Q: The target is a DUF3572 family protein from Sphingomonadales, possibly just one domain of it: MDPILALRALTEILSDETMRGRFLDLTGYDPATLRARAGEPDVANAVASFLNGHEPDLLAIARALDVKPEALAR

The starting antibody Fv, numbered sequentially along each chain, is: VH: QVQLQESGPGLVKPSETLSLTCTVSGGSIGGYLWSWIRQPPGKGLEWIGYISSSGNTNYNPSLKSRVTISVDTSKKQFSLKLSSVTAADTAVYYCARLPYQYILKLESIWGQGTMVTVSS VL: QSALTQPASVSGSPGQSITISCTGTSSDGVNIDYVSWYQQHPGKAPKFMIYDATNRPSGVSNRFSGSKSGNTASLTISGLQAEDEADYYCSSDDSSGNYAFGGGTKLTVL

A: Every structure and binding outcome here comes from computation, not measurement.

Q: How would you characterise the impact on the bound state of glycine in place of heavy-chain Ser53, with leucine in place of heavy-chain Ile103?

A: The bound state is predicted to be stabilised. Ser53, in CDR-H2, rests against target Ala64, whereas glycine hydrogen-bonds through its backbone to target Glu12. Heavy-chain Asn56 also gains a bond to the backbone of Glu12. In CDR-H3, leucine meets target Thr11 as isoleucine does. Neither substitution can be credited alone, and both enter the running best.

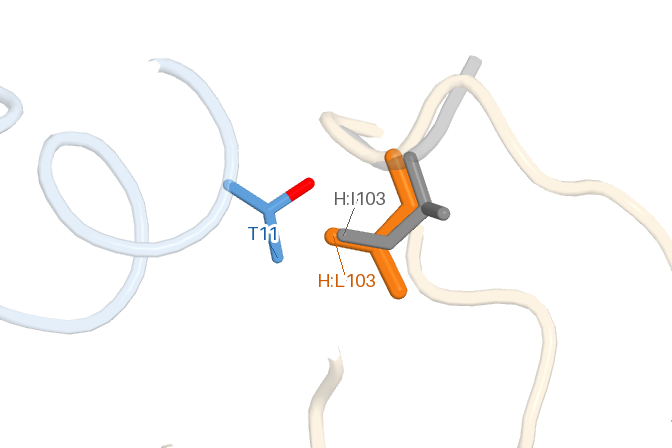
Leucine in place of heavy-chain Ile103 beside target Thr11, with the old side chain gray, the new one orange and the target blue. Throughout, dashed lines are the polar contacts of just the one model drawn; the text counts only contacts that most of the models share.

Q: Could tyrosine in place of heavy-chain Leu103 weaken the interaction with the target?

A: Unlikely; it is predicted to stay similar. Both side chains lie against target Thr11, so the site seems to accept a ring without rewarding it. The running best keeps leucine.

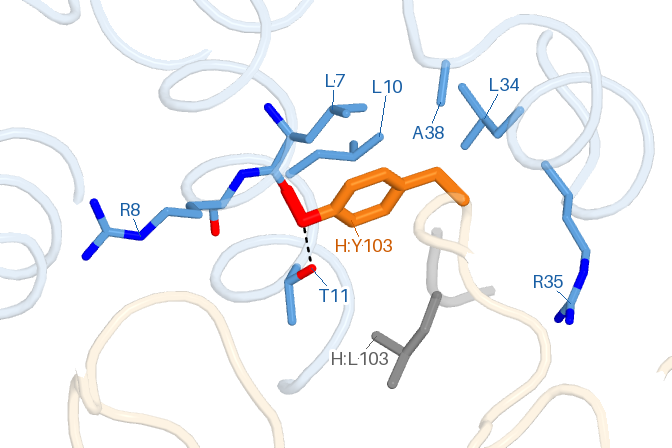
Tyrosine in place of heavy-chain Leu103 near target Leu7, Thr11 and Leu34, with the old binder laid onto the new pose.

Q: Does glutamine in place of light-chain Asp52 disrupt the binder's association with the target?

A: Yes, association is predicted to suffer. This CDR-L2 aspartate forms a salt bridge with target Arg35, while neutral glutamine only grazes the arginine. Losing the charge pair is the likely cost, and aspartate stays.

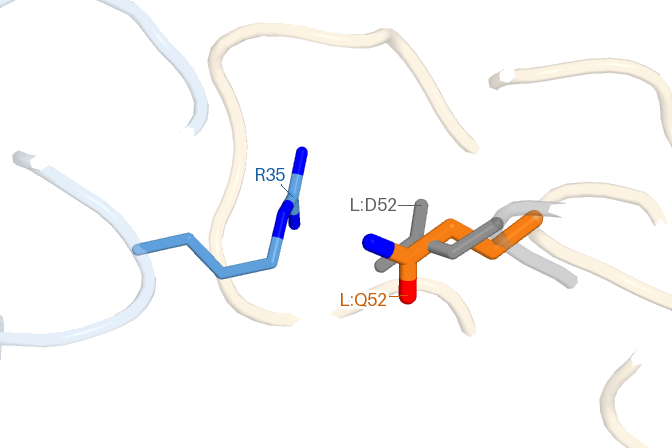
Glutamine in place of light-chain Asp52, with target Arg35.

Q: Would ordering aspartate in place of light-chain Ser95 give me a better binder than I have now?

A: Yes, a better binder is predicted. Ser95, in CDR-L3, hardly reaches target Arg20, while aspartate hydrogen-bonds to it through its own backbone. No salt bridge appears, though a negative charge near the arginine may help at longer range. This substitution joins the running best.

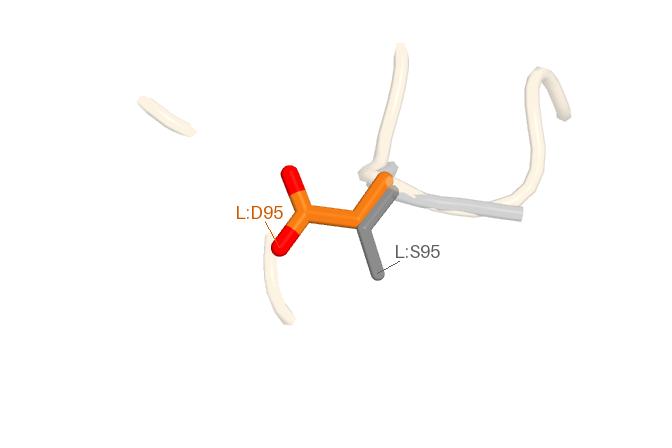
Aspartate in place of light-chain Ser95, with no target residue close enough to be drawn.

Q: What happens to the bound state with proline in place of heavy-chain Gln101 and glutamate in place of heavy-chain Lys105?

A: It is predicted to be stabilised. Proline keeps the backbone hydrogen bond to target Arg35 and adds packing against it. Lys105 skims that arginine, while glutamate makes no lasting contact.

Other CDR-H3 contacts shift too. Heavy-chain Leu103 gains a backbone bond to target Thr11 and contact with target Leu14, and heavy-chain Leu104 meets target Leu10. Heavy-chain Tyr100 loses its bond to Arg35, and heavy-chain Tyr102 leaves target Leu14 and Arg20. Proline may stiffen the loop, and removing lysine may ease repulsion from Arg35, but this trial cannot separate the two. Both are carried forward.

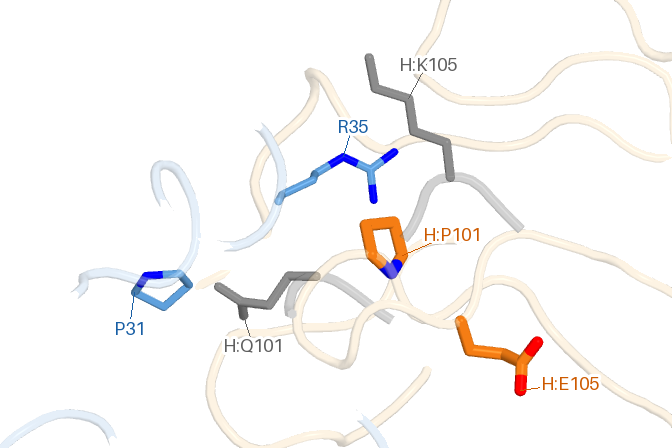
Proline and glutamate in place of heavy-chain Gln101 and Lys105, with target Pro31 and Arg35.

Q: Could aspartate in place of heavy-chain Tyr32 weaken the interaction?

A: Yes, it is predicted to weaken it greatly. This CDR-H1 tyrosine only brushes target Arg8 and Glu12, and aspartate is just as distant from target Thr11 and Glu12. Heavy-chain Leu103 loses its bond to Thr11. The direct contacts explain little; perhaps tyrosine supports the shape of the loops. It stays.

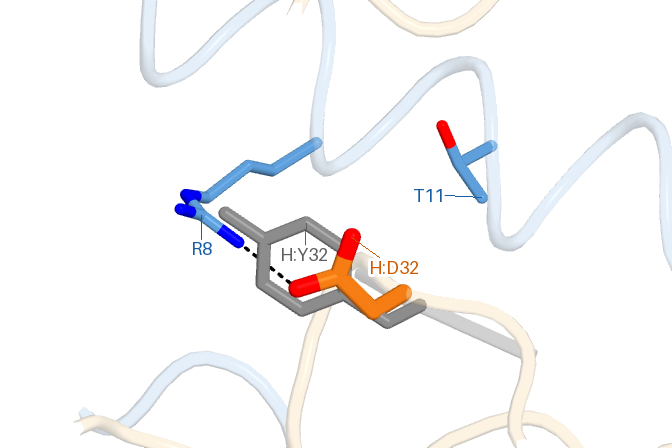
Aspartate in place of heavy-chain Tyr32, with target Arg8 and Thr11.

Q: Does lysine in place of heavy-chain Asn56 disrupt association?

A: Yes, severely, according to the prediction. Asparagine hydrogen-bonds to target Ser15 and the backbone of target Glu12. Lysine still lies against target Ser15 and Asp16, and adds a salt bridge to Asp16, but gives up those hydrogen bonds. Heavy-chain Tyr50 also loses its hold on Ser15. An exposed charge pair apparently cannot replace this closely fitted network, so asparagine remains.

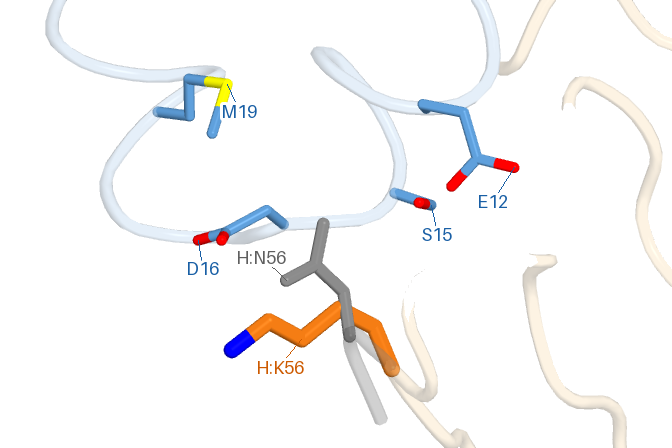
Lysine in place of heavy-chain Asn56, with target Glu12, Ser15, Asp16 and Met19.

Q: Would ordering glutamate in place of light-chain Asp95 give me a better binder?

A: No, an equivalent one is expected. The backbone bond to target Arg20 goes, leaving faint contact with Arg20 and target Pro31. That suggests the shared negative charge matters more than that particular bond. The running best keeps aspartate.

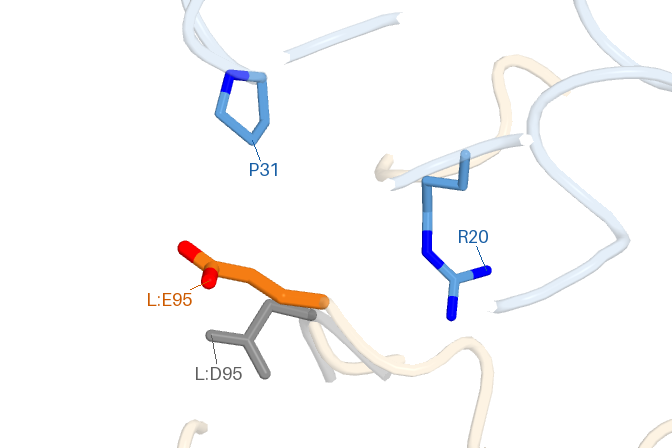
Glutamate in place of light-chain Asp95, with target Arg20 and Pro31.

Q: How would you characterise the impact of tyrosine in place of both heavy-chain Ser54 and light-chain Gly97?

A: The bound state is predicted to be strongly destabilised. Ser54 bonds to target Glu12 through both backbone and hydroxyl. Tyrosine keeps only the backbone bond and leans on target Ala60 and Ala64. Light-chain Tyr97 meets target Leu14 and Arg20, where glycine has almost no contact.

Meanwhile, heavy-chain Leu103 loses its bond to target Thr11, and heavy-chain Leu104 trades target Leu10 and Leu14 for Leu7. The added bulk may unseat CDR-H3, though either ring could be responsible. Neither is kept.

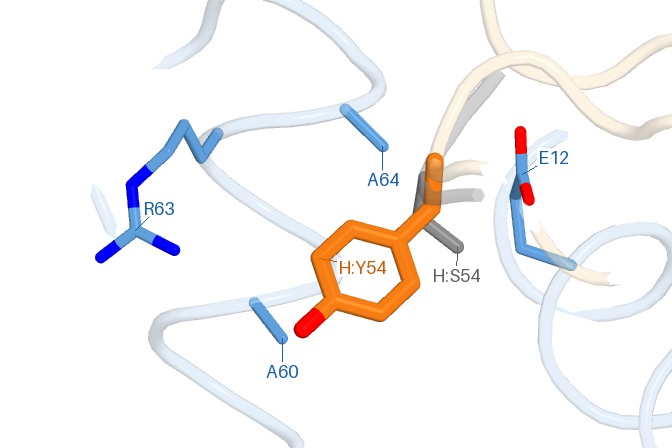
Tyrosine in place of heavy-chain Ser54, with target Glu12, Ala60, Arg63 and Ala64.

Q: Could leucine in place of heavy-chain Tyr102, with phenylalanine in place of heavy-chain Leu103, weaken the interaction?

A: Yes, weakening is predicted. Position 102 swaps target Pro31 for Arg35. Phenylalanine retains target Leu14 but loses target Arg20 and the bond to target Thr11. Arg35 loses its packing with heavy-chain Pro101 and its salt bridge with light-chain Asp52, while heavy-chain Leu104 leaves Leu14. Tyrosine's tolerance at 103 casts some suspicion on Leu102, but that trial has a different background. The running best stands.

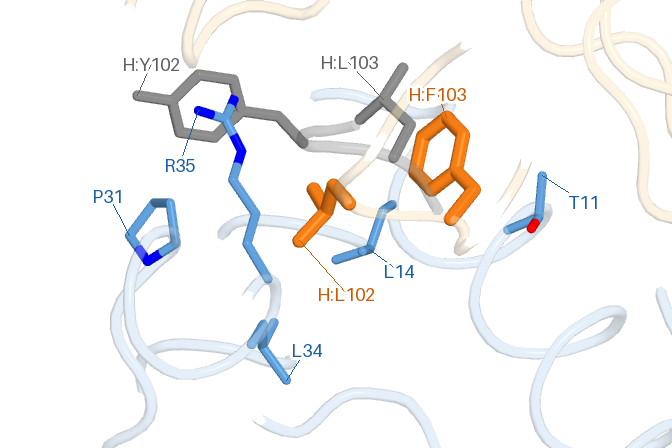
Leucine and phenylalanine in place of heavy-chain Tyr102 and Leu103 near target Leu14, Pro31 and Arg35, with the old binder laid onto the new pose.

Q: Does aspartate in place of heavy-chain Gly30, with isoleucine in place of light-chain Ser96, disrupt association?

A: Yes, a major disruption is predicted. Gly30 hydrogen-bonds through its backbone to target Arg8. Aspartate loses that bond, touches target Leu65 and brings its charge close to target Asp66. Isoleucine gains a backbone bond to target Arg20, which serine scarcely contacts. The lost bond and the repulsion are plausible causes, although the substitutions are not tested apart. Both are dropped.

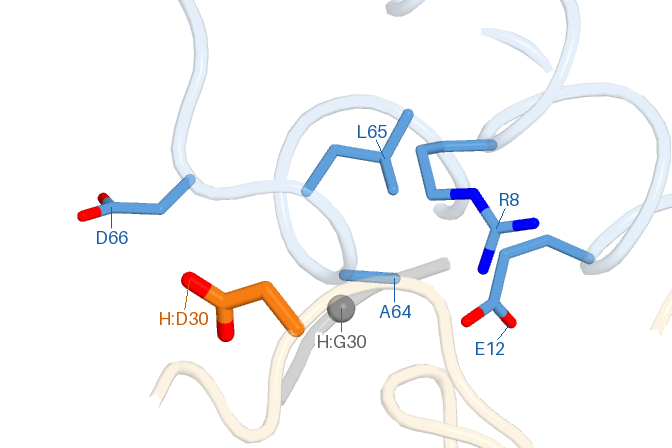
Aspartate in place of heavy-chain Gly30, with target Arg8, Leu65 and Asp66 among its neighbours.

Q: Would ordering aspartate in place of heavy-chain Gly53 give me a better binder?

A: No, a much worse one is predicted. The backbone bond to target Glu12 disappears, and aspartate makes only glancing contact with Glu12 and target Ala64. Heavy-chain Gly31 loses its bond to Glu12 as well. An acidic side chain probably fits poorly among groups gathered around a glutamate. Glycine stays.

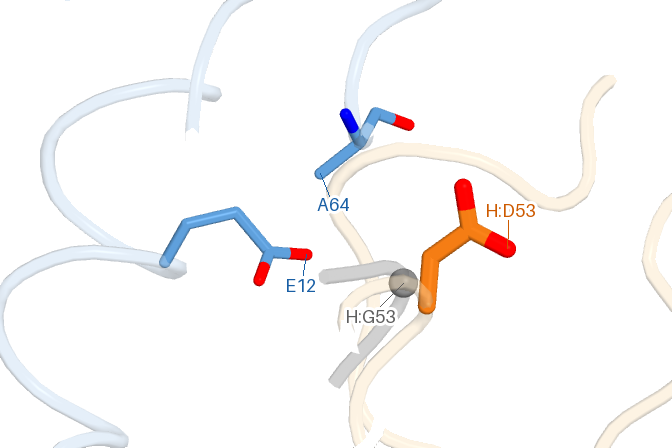
Aspartate in place of heavy-chain Gly53, with target Glu12 and Ala64.

Q: How does the bound state respond to histidine in place of heavy-chain Gly31 and tryptophan in place of light-chain Asp95?

A: It is predicted to be greatly destabilised. In the running best, these positions make backbone bonds to target Glu12 and Arg20, respectively. The variant cannot be placed reliably on the target, so its contacts offer no explanation. Crowding or the lost charge could contribute. Neither substitution is retained.

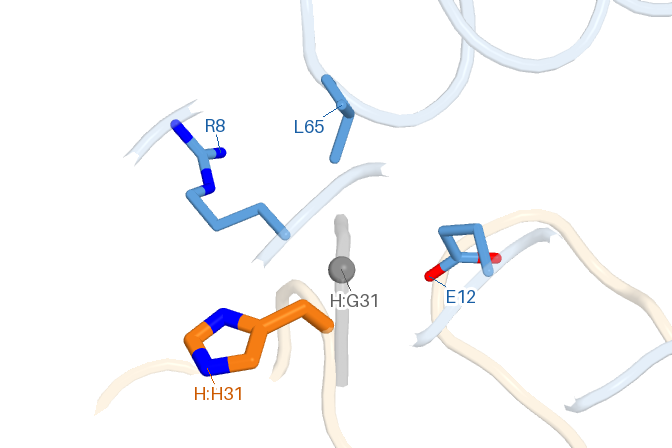
Histidine in place of heavy-chain Gly31, with target Arg8, Glu12 and Leu65.

Q: Could glutamine in place of heavy-chain Gly31, with asparagine in place of heavy-chain Tyr32, weaken the interaction?

A: Yes, it is expected to weaken it sharply. The pair removes the glycine bonded to target Glu12 and the ring bordering target Arg8 and Glu12. Again the modelled arrangement is too uncertain to read. Replacing Tyr32 alone with aspartate is already costly, so the loss cannot be pinned on position 31. The running best is unchanged.

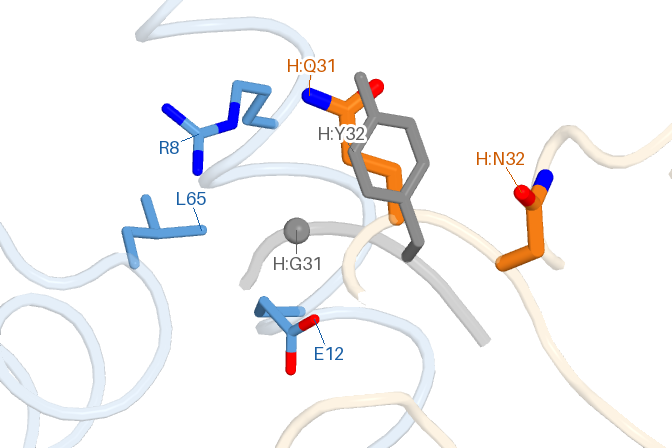
Glutamine and asparagine in place of heavy-chain Gly31 and Tyr32, with target Arg8, Glu12 and Leu65.

Q: Does tyrosine in place of heavy-chain Gly30, with tryptophan in place of light-chain Asp52, disrupt association?

A: Yes, the predicted disruption is large. Bulky rings replace the glycine bonded to target Arg8 and the aspartate paired with target Arg35. No trustworthy complex emerges to show the new contacts. Tryptophan, like glutamine, cannot supply the salt bridge, but its share of the loss is unknown. Both substitutions are set aside.

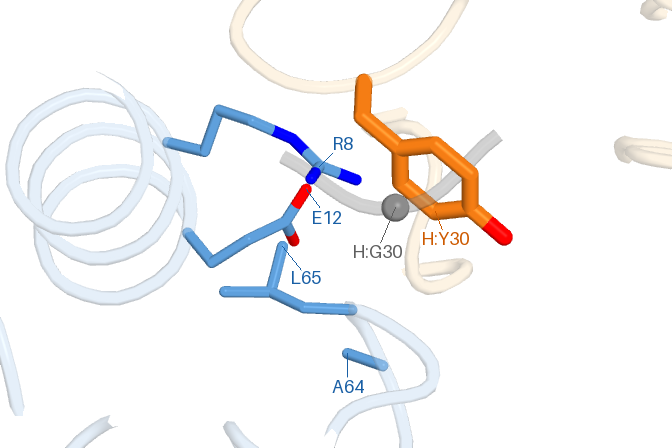
Tyrosine in place of heavy-chain Gly30, with target Arg8, Glu12, Ala64 and Leu65.

Q: Would ordering aspartate in place of heavy-chain Ser54 give me a better binder?

A: No, it is predicted to be far worse. Aspartate keeps the backbone bond to target Glu12, but replaces the hydroxyl's bond with a repelling charge and presses against target Ala60 and Ala64. Heavy-chain Leu103 and Leu104 shift contacts just as in the trial with tyrosine here. That shared pattern suggests the position needs a small hydrogen-bond donor, beyond simply avoiding negative charge. Serine stays.

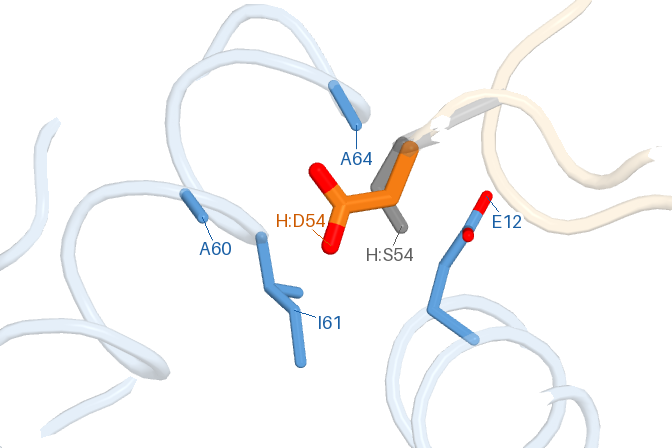
Aspartate in place of heavy-chain Ser54, with target Glu12, Ala60, Ile61 and Ala64.

Q: How would you characterise the impact of tyrosine in place of heavy-chain Gly31 and phenylalanine in place of heavy-chain Tyr32?

A: The bound state is predicted to be heavily destabilised. Tyr31 rests against target Arg8 instead of bonding to target Glu12, and Phe32 loses even tyrosine's slight contacts. Heavy-chain Ser54 and Leu103 lose their backbone bonds to target Glu12 and Thr11, respectively. Every replacement of Gly31 fares badly, hinting at little room there, though each comes with another substitution. This pair is not kept.

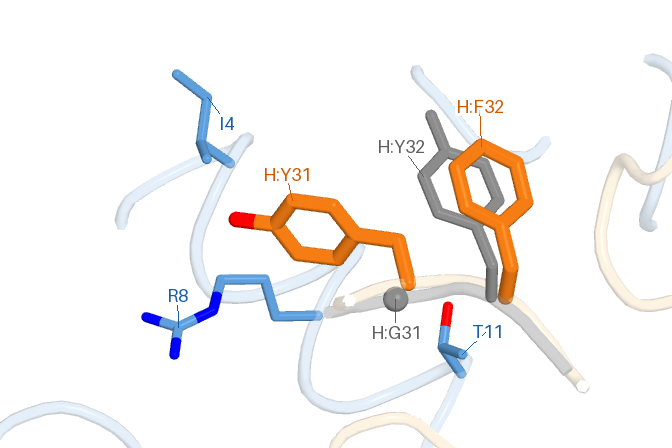
Tyrosine and phenylalanine in place of heavy-chain Gly31 and Tyr32 near target Ile4, Arg8 and Thr11, with the old binder laid onto the new pose.

Q: Which design is best overall?

A: The one carrying heavy-chain Gly53, Pro101, Leu103 and Glu105 with light-chain Asp95. It is predicted to bind far better than the start, with a confidently modelled interface. Its sequence is: VH: QVQLQESGPGLVKPSETLSLTCTVSGGSIGGYLWSWIRQPPGKGLEWIGYISGSGNTNYNPSLKSRVTISVDTSKKQFSLKLSSVTAADTAVYYCARLPYPYLLELESIWGQGTMVTVSS VL: QSALTQPASVSGSPGQSITISCTGTSSDGVNIDYVSWYQQHPGKAPKFMIYDATNRPSGVSNRFSGSKSGNTASLTISGLQAEDEADYYCSSDDDSGNYAFGGGTKLTVL

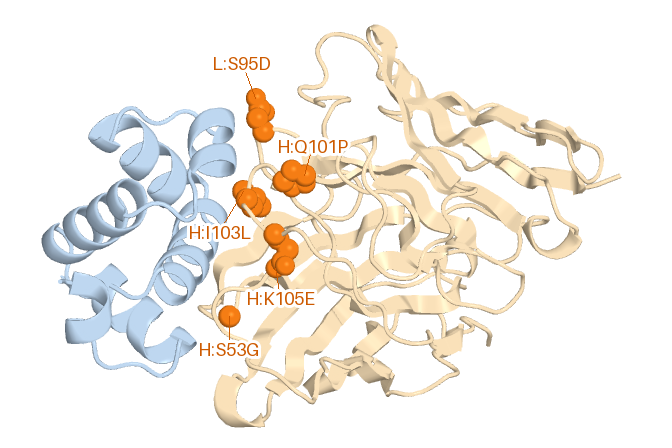
The whole final complex, with the target pale blue, the binder pale orange and side chains that differ from the start as orange spheres.

Q: What does this target want from a binder?

A: The predictions favor small, neutral hydrogen-bonding residues along the target helix bearing Arg8, Glu12 and Ser15. Heavy-chain Gly30, Gly31 and Gly53 offer their backbones, while Ser52, Ser54, Asn56 and Tyr50 supply polar side chains. Heavy-chain Tyr32 appears worth keeping despite its slight contact.

They favor hydrophobic side chains against target Leu10, Thr11, Leu14 and Pro31, supplied by heavy-chain Leu33, Tyr102, Leu103 and Leu104. Target Arg35 suits packing from heavy-chain Pro101 and light-chain Tyr34, plus a salt bridge from light-chain Asp52. Near target Arg20, either acidic residue serves at light-chain position 95.

They disfavor acids near target Glu12 and probably Asp66, bulk in place of the heavy-chain glycines or Ser54, neutralising light-chain Asp52, and trading heavy-chain Asn56's hydrogen bonds for a salt bridge.